Biochemist: Which surface of the target does the binder cover?

Structural biologist: Mostly a broad face of beta strands, plus some adjoining loops, on a MipA/OmpV family protein from Rhodanobacteraceae. The minibinder lays a long loop across those strands. All the structures and binding outcomes here come from computation rather than measurement.

Biochemist: The target sequence is: MRRWLIAVSVLMLACSAAHAEDQAPTYAFGAGMQRMPTWQGSKDHRNQAIPYVDIDLPGTGELSTTDGLTIDLLGDDRWHGGIYGNWLWGRTHDDLGHLGGKVASLSPRFIGGGYLEYDIDKRLTVGAHVAHDLDGAGSYWGIYADYQLPNVWYIEHSLEVLVEGMDGAAMRRFFGITPTEADNLGTRPWHPGGGRQQTSLGYDAFIPTSKRTGFALGLTYGRLLGNAAASPLVRRFGNRNQFTQTLAFVYHY

The 66-residue starting binder is: MTEDEFFDYLNDVFFGGGEFDEEEFDEKREEFSKNFYFERKRHPYLSSENQQKYPRIQYYFLKPRE

A model of the two together, with the target as the first chain:
């Protein structure tokens, strides 16, 4: 815990020192409920209270509970990109439910890498990212588009598409099955290579209630692909179709 | 029209017993949008692994127009 507080404090100080010269920080705090798969590929869902904290230095970077740390090194109106870091929470014994003890839990990991975005216009952004597991082998990539839809009444809403993949090490970490695990599950071992891992379509709506508050609604559909979908974890014990719902109340400065 | 006046109107219609009139609503909304817009919070779409525990929350900032 002390090392985490020091790391967060250093990141907060670094973000403050690197802030853009023309924009004030923005802060957001939120709370709500999410319904999500218990692990990547699970057919079971959990309902979870969520805290949300976001510190945004427009033109410089962001630190949030959901996106980790981004630092924009380009300083451009349309191009954004630079350094990205985050924490992957892994997969606990409790997350695995009846598979706990039969399939390995996954410890949390730090990832770091880079991202690049381009604002095609005021409504449409495209981007890509790459990241690497800082404690071992494993790399992740994604490409995405985010489109702000025309308003319905006063409600703001958007669509997002994400395609992501993993290298072989990351794919084996999340979707591989060792010989011992195969015996526990009554399946064959699975030693996947890298490739595409998931395509996702998201819908977000924001319903403002005052100048500083509003409700955020999120719906996400993901479909596991390739060697992730082919894993016995997903085929026999899970579901390649992944759904997430979010409802939160947000206060921002 | 100020942002407080617009949200007071919305609250009256939806919670305060005011009647919904589609034409009045459209007029209020158009007047509000002349002076204000919502800026989408920038949200780099990172790996679904980043969102496995805490899926993203998208919100918007109310900004005055020039």
């Amino acid at each position: 815990m002390r090392r985490w507080l020091i790391a967060v404090s250093v990141l907060m100080l670094a973000c403050s020192a690197a802030h853009a010269e023309d924009q004030a920080p923005t802060y957001a705090f939120g709370a709500g409920m999410q319904r999500m798969p218990t692990w990547q590929g699970s057919k079971d869902h959990r309902n979870q209270a969520i805290p949300y904290v976001d510190i945004d230095l427009p033109g410089t970077g962001e630190l949030s509970t959901t996106d980790g740390l981004t630092i924009d090194l380009l300083g451009d109106d349309r191009w954004h990109g630079g350094i990205y870091g985050n924490w992957l929470w892994g997969r606990t014994h409790d997350d695995l439910g009846h598979l706990g003890g039969k399939v390995a839990s996954l410890s949390p990991r730090f990832i770091g890498g880079g991202y690049l975005e381009y604002d095609i216009d005021k409504r449409l952004t495209v981007g890509a990212h790459v990241a690497h597991d800082l404690d071992g082998a494993g790399s992740y990539w994604g490409i995405y588009a985010d489109y702000q839809l025309p308003n319905v009444w006063y409600i703001e809403h958007s669509l997002e598409v994400l395609v992501e993949g993993m290298d072989g090490a990351a794919m084996r970490r999340f979707f591989g099955i060792t010989p011992t695990e195969a015996d526990n599950l009554g399946t064959r071992p699975w030693h996947p290579g890298g490739g595409r891992q998931q395509t996702s379509l998201g819908y977000d709506a924001f319903i403002p209630t005052s100048k500083r508050t509003g409700f955020a609604l999120g719906l996400t559909y993901g479909r596991l692909l390739g060697n992730a979908a082919a894993s016995p974890l997903v085929r026999r014990f899970g579901n390649r179709n992944q759904f997430t719902q979010t409802l939160a109340f947000v206060y921002h400065y | 029209m100020t942002e407080d006046e617009f949200f007071d109107y919305l609250n009256d219609v939806f919670f305060g017993g005011g009647e919904f009139d589609e034409e009045e609503f459209d007029e209020k909304r158009e007047e509000f949008s002349k002076n204000f817009y919502f800026e989408r919070k920038r949200h780099p779409y990172l790996s679904s692994e980043n969102q496995q525990k805490y899926p993203r929350i998208q919100y918007y900032f109310l900004k005055p127009r020039e």

Which direction does binding move with Asp4Trp, Phe25Ile, Lys53Phe and Arg56His in the binder?

Structural biologist: Downward, by prediction, and the mutant has no reliable placement. In the starting binder, Arg56 forms salt bridges with target Glu160 and Asp204, which a shorter, mostly neutral histidine would struggle to keep. Phe25 rests on target Trp153 and Tyr154, Lys53 lies against target Trp89, and Asp4 has no lasting contact. No single substitution can be blamed.

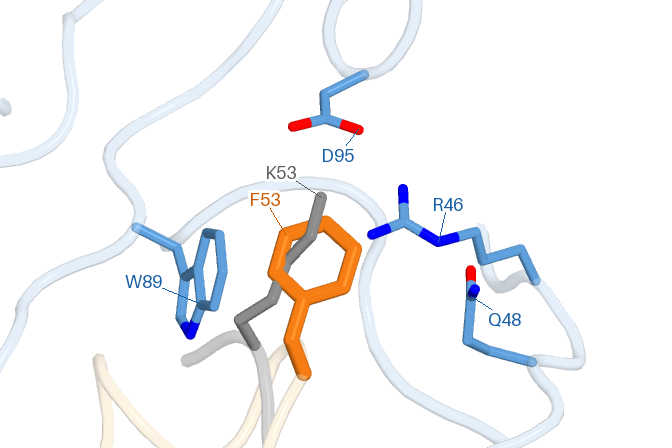
Lys53Phe near target Arg46, Gln48 and Trp89, with the old side chain gray, the new one orange and target residues blue. Each close-up shows one of several predicted models, with close polar atoms joined by dashes; a bond that most other predictions lack is treated as absent in the text.

Biochemist: Is the mutant with Glu5Asp, Lys41Arg, Tyr45His and Glu49Ser worth pursuing?

Structural biologist: Not for binding, which is predicted to stay similar. Position 41 trades salt bridges with target Asp54 and Glu62 for one with Asp56. His45 keeps the tyrosine's hydrogen bond to target Asp146, Ser49 gives up packing against target Leu88 and Phe174, and position 5 stays clear of the interface. The starting design remains the incumbent.

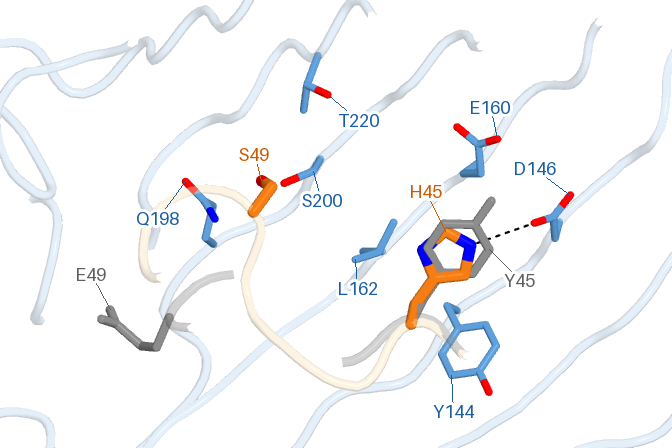
Tyr45His and Glu49Ser with target Tyr144, Asp146, Glu160, Gln198 and Thr220.

Biochemist: Is the Phe7Tyr, Phe38Ala, Glu49Pro and Tyr59Phe mutant worse than the incumbent?

Structural biologist: Yes, far worse in the model, with no dependable pose. Binder Phe7 and Phe38 normally flank target Pro208, and alanine removes one of those rings. Phenylalanine at 59 cannot make the tyrosine's hydrogen bond to target Asp54, and proline may constrain the loop. Any of these could contribute.

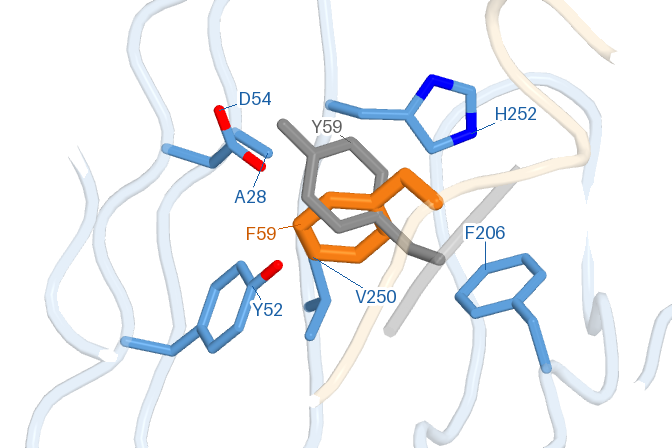
Tyr59Phe among target Ala28, Tyr52, Asp54, Phe206, Val250 and His252.

Biochemist: Do Glu3Tyr, Phe38Tyr, Arg40Met and Ser48Asp leave binding unchanged?

Structural biologist: No, predicted binding falls steeply and the pose becomes uncertain. Methionine cannot reproduce binder Arg40's salt bridge to target Asp146. Binder Ser48 hydrogen-bonds to target Glu164, so aspartate there might be repelled. Both explanations are inferences, since the two new tyrosines arrive alongside.

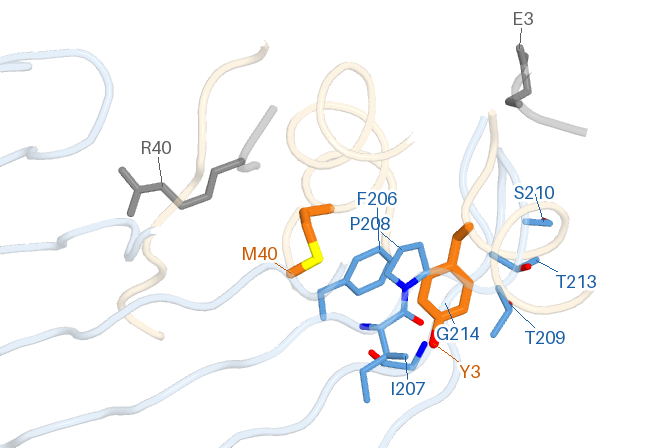
Arg40Met and Glu3Tyr, with the mutant laid onto the earlier pose, and target Phe206, Pro208, Thr209 and Ser210.

Biochemist: Could Phe38Met alone weaken the interaction?

Structural biologist: Unlikely; it is expected to stay similar. On the binder's first strand, methionine preserves the packing against target Glu156 and Pro208 and also reaches Phe206. A flexible hydrophobic chain apparently serves as well as the ring, but the incumbent stays.

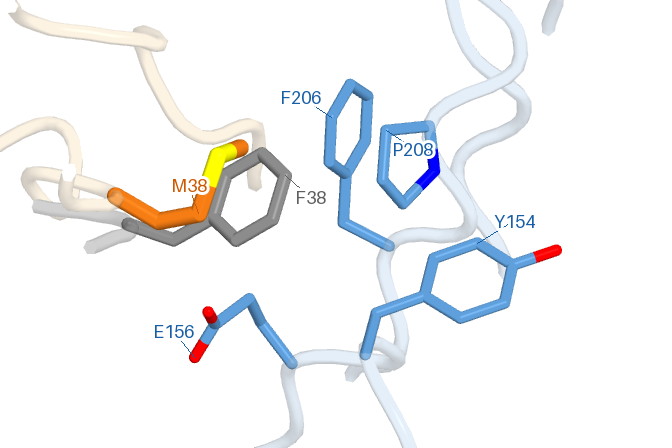
Phe38Met beside target Tyr154, Glu156, Phe206 and Pro208.

Biochemist: Is the combination of Glu3Met, Phe25Tyr, Arg40His and Arg42Ala a gain in affinity?

Structural biologist: No, computed affinity drops sharply, and no convincing complex emerges. Two binder arginines go at once: Arg40, paired with target Asp146, and Arg42, paired with target Glu117 and Asp119. Losing positive charge over this acidic surface is a plausible cause, though the helix substitutions may matter too.

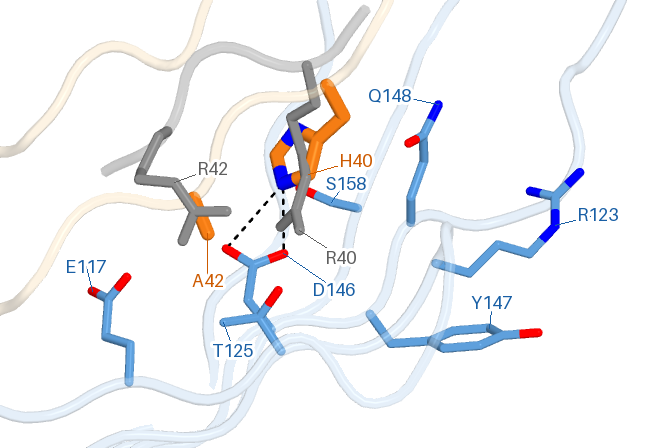
Arg40His and Arg42Ala near target Glu117, Asp146, Gln148 and Ser158.

Biochemist: Which way does binding go with Tyr59Ser?

Structural biologist: Downward in the prediction, without a trustworthy pose. Tyr59, just before the binder's second strand, nestles among target Ala28, Tyr52, Phe206, Val250 and His252 while hydrogen-bonding to Asp54. Serine keeps a hydroxyl but is probably too short to fill that space or reach the aspartate.

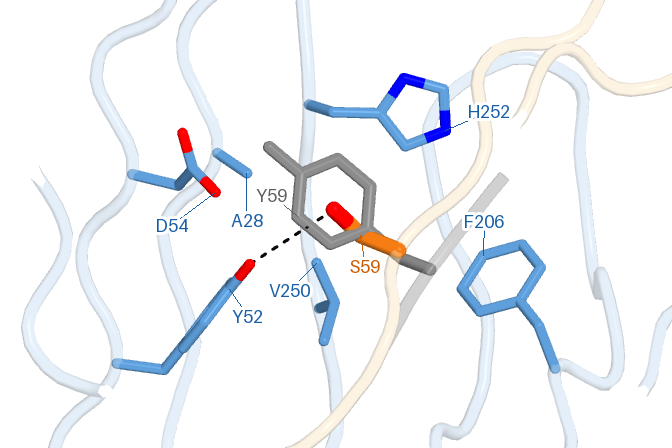
Tyr59Ser with target Tyr52, Asp54, Phe206 and His252.

Biochemist: Is Tyr59Asn worth pursuing?

Structural biologist: No, it is predicted to bind far worse, and its placement is also unresolved. An amide can form hydrogen bonds but offers little to those largely nonpolar neighbors. Together with serine, this suggests that the site needs the ring's bulk.

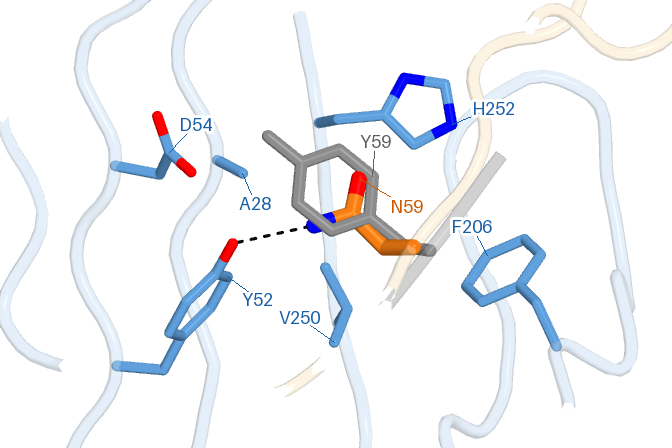
Tyr59Asn with target Ala28, Tyr52, Asp54, Phe206 and Val250.

Biochemist: Is Leu10Tyr worse at binding than the incumbent?

Structural biologist: No, it is predicted to be better, and it takes over. Both side chains, in the binder's first helix, lean on target Tyr154. Nearby, binder Asn11 and Phe15 pick up contacts with target Thr209, while binder His43 loses its hydrogen bond to target Asp67. The benefit may come from a small shift of the helix.

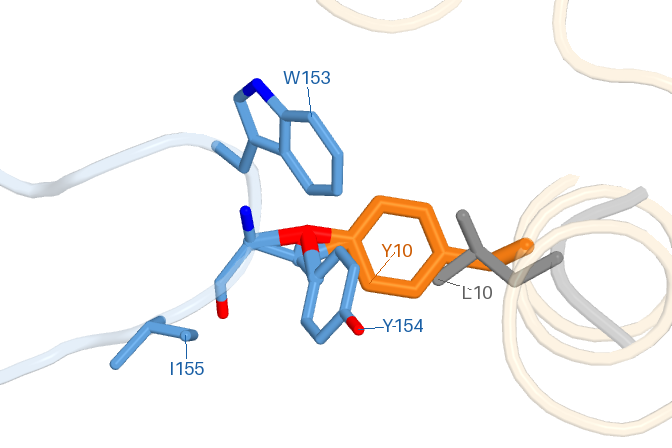
Leu10Tyr beside target Trp153, Tyr154 and Ile155.

Biochemist: Does the reversion Tyr10Leu, together with His43Gln and Lys53Gln, leave binding unchanged?

Structural biologist: No, modelled binding goes up, making this the incumbent. Position 53 moves from target Trp89 to Leu88 and sheds a positive charge that lay near target Arg46 in the starting design, which may help. Gln43, like the histidine, only grazes the target, while binder Arg40 gains bonds to target Ser158 and Glu160. Tyr10 is evidently dispensable here, but the credit cannot be divided between the glutamines.

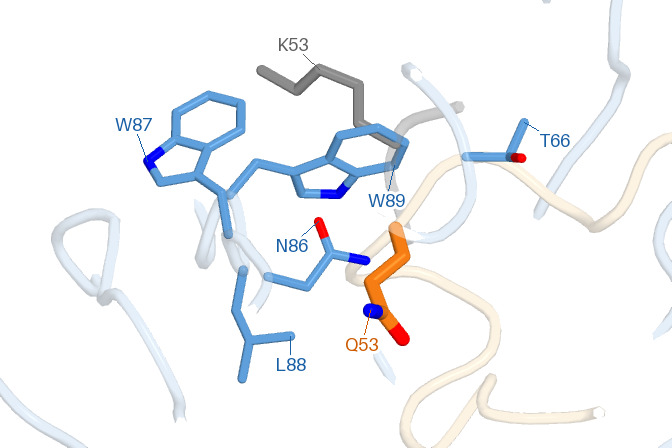
Lys53Gln near target Asn86, Trp87, Leu88 and Trp89.

Biochemist: Could Tyr45Leu weaken the interaction?

Structural biologist: Unlikely; the prediction is about level, so the incumbent holds. This binder loop residue stays against target Tyr144, swaps Glu160 for Leu162 and adds a backbone hydrogen bond to target His129. An aromatic ring seems unnecessary here.

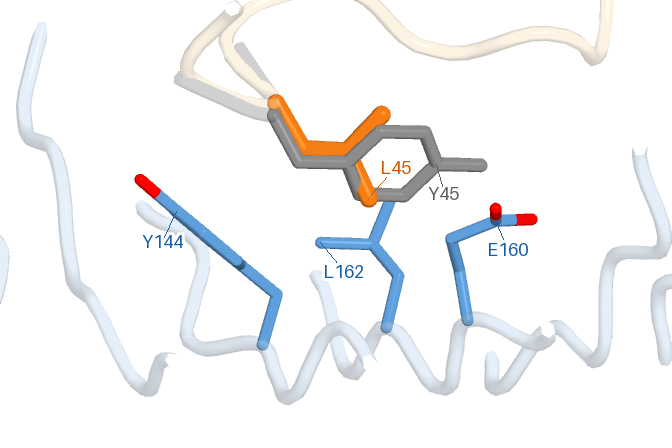
Tyr45Leu with target Tyr144, Glu160 and Leu162.

Biochemist: Do Phe38Glu, Pro44Thr, Glu49Gln and Tyr60Leu bring a gain in affinity?

Structural biologist: No, they greatly reduce predicted affinity and leave the pose in doubt. Glutamate at 38 would put a negative charge beside target Glu156. Binder Tyr60 normally covers target Glu156 and Phe206, and binder Pro44 sits against target Tyr115. Repulsion and poorer packing are both possible, but neither is isolated.

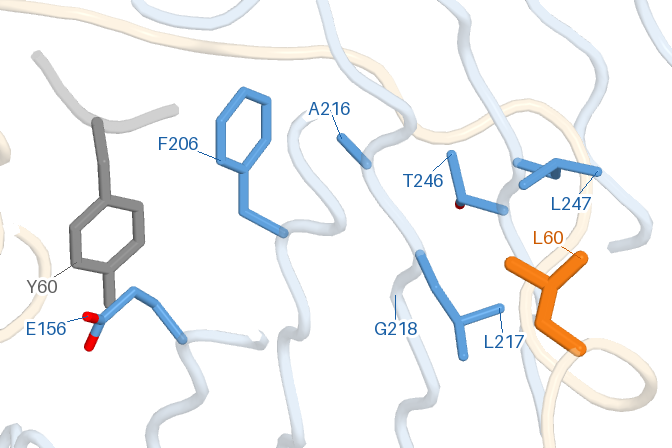
Tyr60Leu, with the mutant laid onto the earlier pose, near target Glu156, Phe206 and Ala216.

Biochemist: Which direction does binding move with Arg29Val, Tyr45Leu, Asn50Ser and Gln51Arg?

Structural biologist: Upward, by prediction, and all four enter the incumbent. Gln51 lay against target Met36, Pro37, Trp39 and Gln40. Arginine instead packs against target Tyr140, forms a salt bridge with Glu164 and hydrogen-bonds to the backbones of Trp141 and Gly165. Ser50 keeps the asparagine's bond to target Gln198 and adds bonds to target Glu164 and Gln40, while position 29 stays on target Trp153. Tyr45Leu alone made little difference, so the new polar network is a reasonable but unproven explanation.

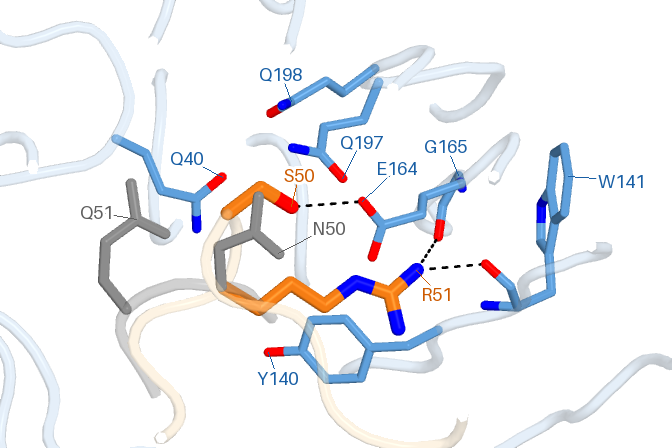
Gln51Arg and Asn50Ser, with the old binder laid onto the new pose, near target Gln40, Tyr140, Glu164 and Gln198.

Biochemist: Is Leu45Thr worth pursuing?

Structural biologist: No, it is expected to bind worse. Threonine still touches target Tyr144 and even hydrogen-bonds to Glu160, but the backbone bond to Tyr144 disappears. Farther along the loop, binder Ser50 loses target Gln40 and binder Arg51 loses its packing against target Tyr140. Tyrosine, histidine and leucine are all larger, so perhaps this short, branched side chain supports the loop less well.

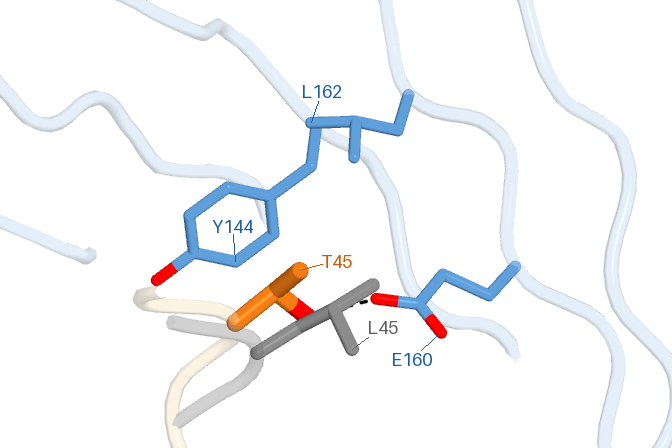
Leu45Thr with target Tyr144, Glu160 and Leu162.

Biochemist: Is the Phe25Trp, Pro44Lys, Glu49Gln and Gln52Asn mutant worse than the incumbent?

Structural biologist: Yes, much worse in the model. Binder Gln52 packs against and hydrogen-bonds to target Trp89, whereas the shorter asparagine merely brushes target Met36, Pro37 and Trp39. Position 49 leaves target Thr244, and binder Arg51 loses its bond to target Trp141. Trp25 keeps the same partners and Lys44 gains a salt bridge to target Glu62, but that apparently cannot compensate. The loss belongs to the four together.

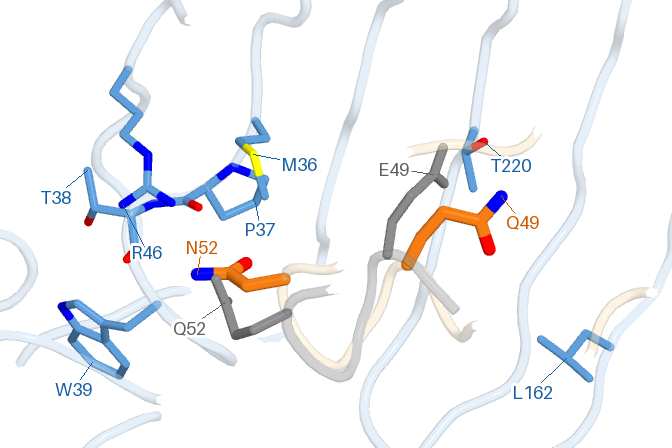
Gln52Asn and Glu49Gln with target Met36, Pro37, Trp39 and Leu162.

Biochemist: Which design comes out best overall?

Structural biologist: The one carrying Arg29Val, His43Gln, Tyr45Leu, Asn50Ser, Gln51Arg and Lys53Gln. Its predicted binding is far better than the starting design's, and its interface is modelled with confidence.

Its sequence is: MTEDEFFDYLNDVFFGGGEFDEEEFDEKVEEFSKNFYFERKRQPLLSSESRQQYPRIQYYFLKPRE

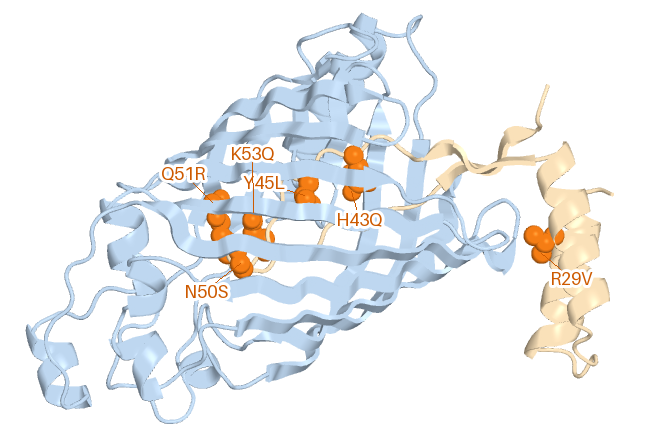
The final complex, with the target pale blue, the binder pale orange and side chains that differ from the start as orange spheres.

Biochemist: So what does this target want from a binder?

Structural biologist: The predictions favor positive side chains over its acidic strands: binder Arg40 at target Asp146, Lys41 at Asp54, Asp56 and Glu62, Arg42 at Glu117 and Asp119, Arg51 at Glu164, and Arg56 at Glu160 and Asp204. They also favor neutral polar residues in the binder's loop, namely Gln43, Ser48, Ser50, Gln52 and Gln53. That evidence comes from contacts and grouped substitutions.

Single substitutions speak more clearly, favoring tyrosine at binder position 59, phenylalanine or methionine at 38, and leucine or tyrosine at 45. Hydrophobic residues on the binder's helices cover target Trp153, Tyr154 and Pro208. The predictions argue against small polar residues at 59 and threonine at 45 and, less certainly, against removing the interface arginines or placing acids beside the target's own.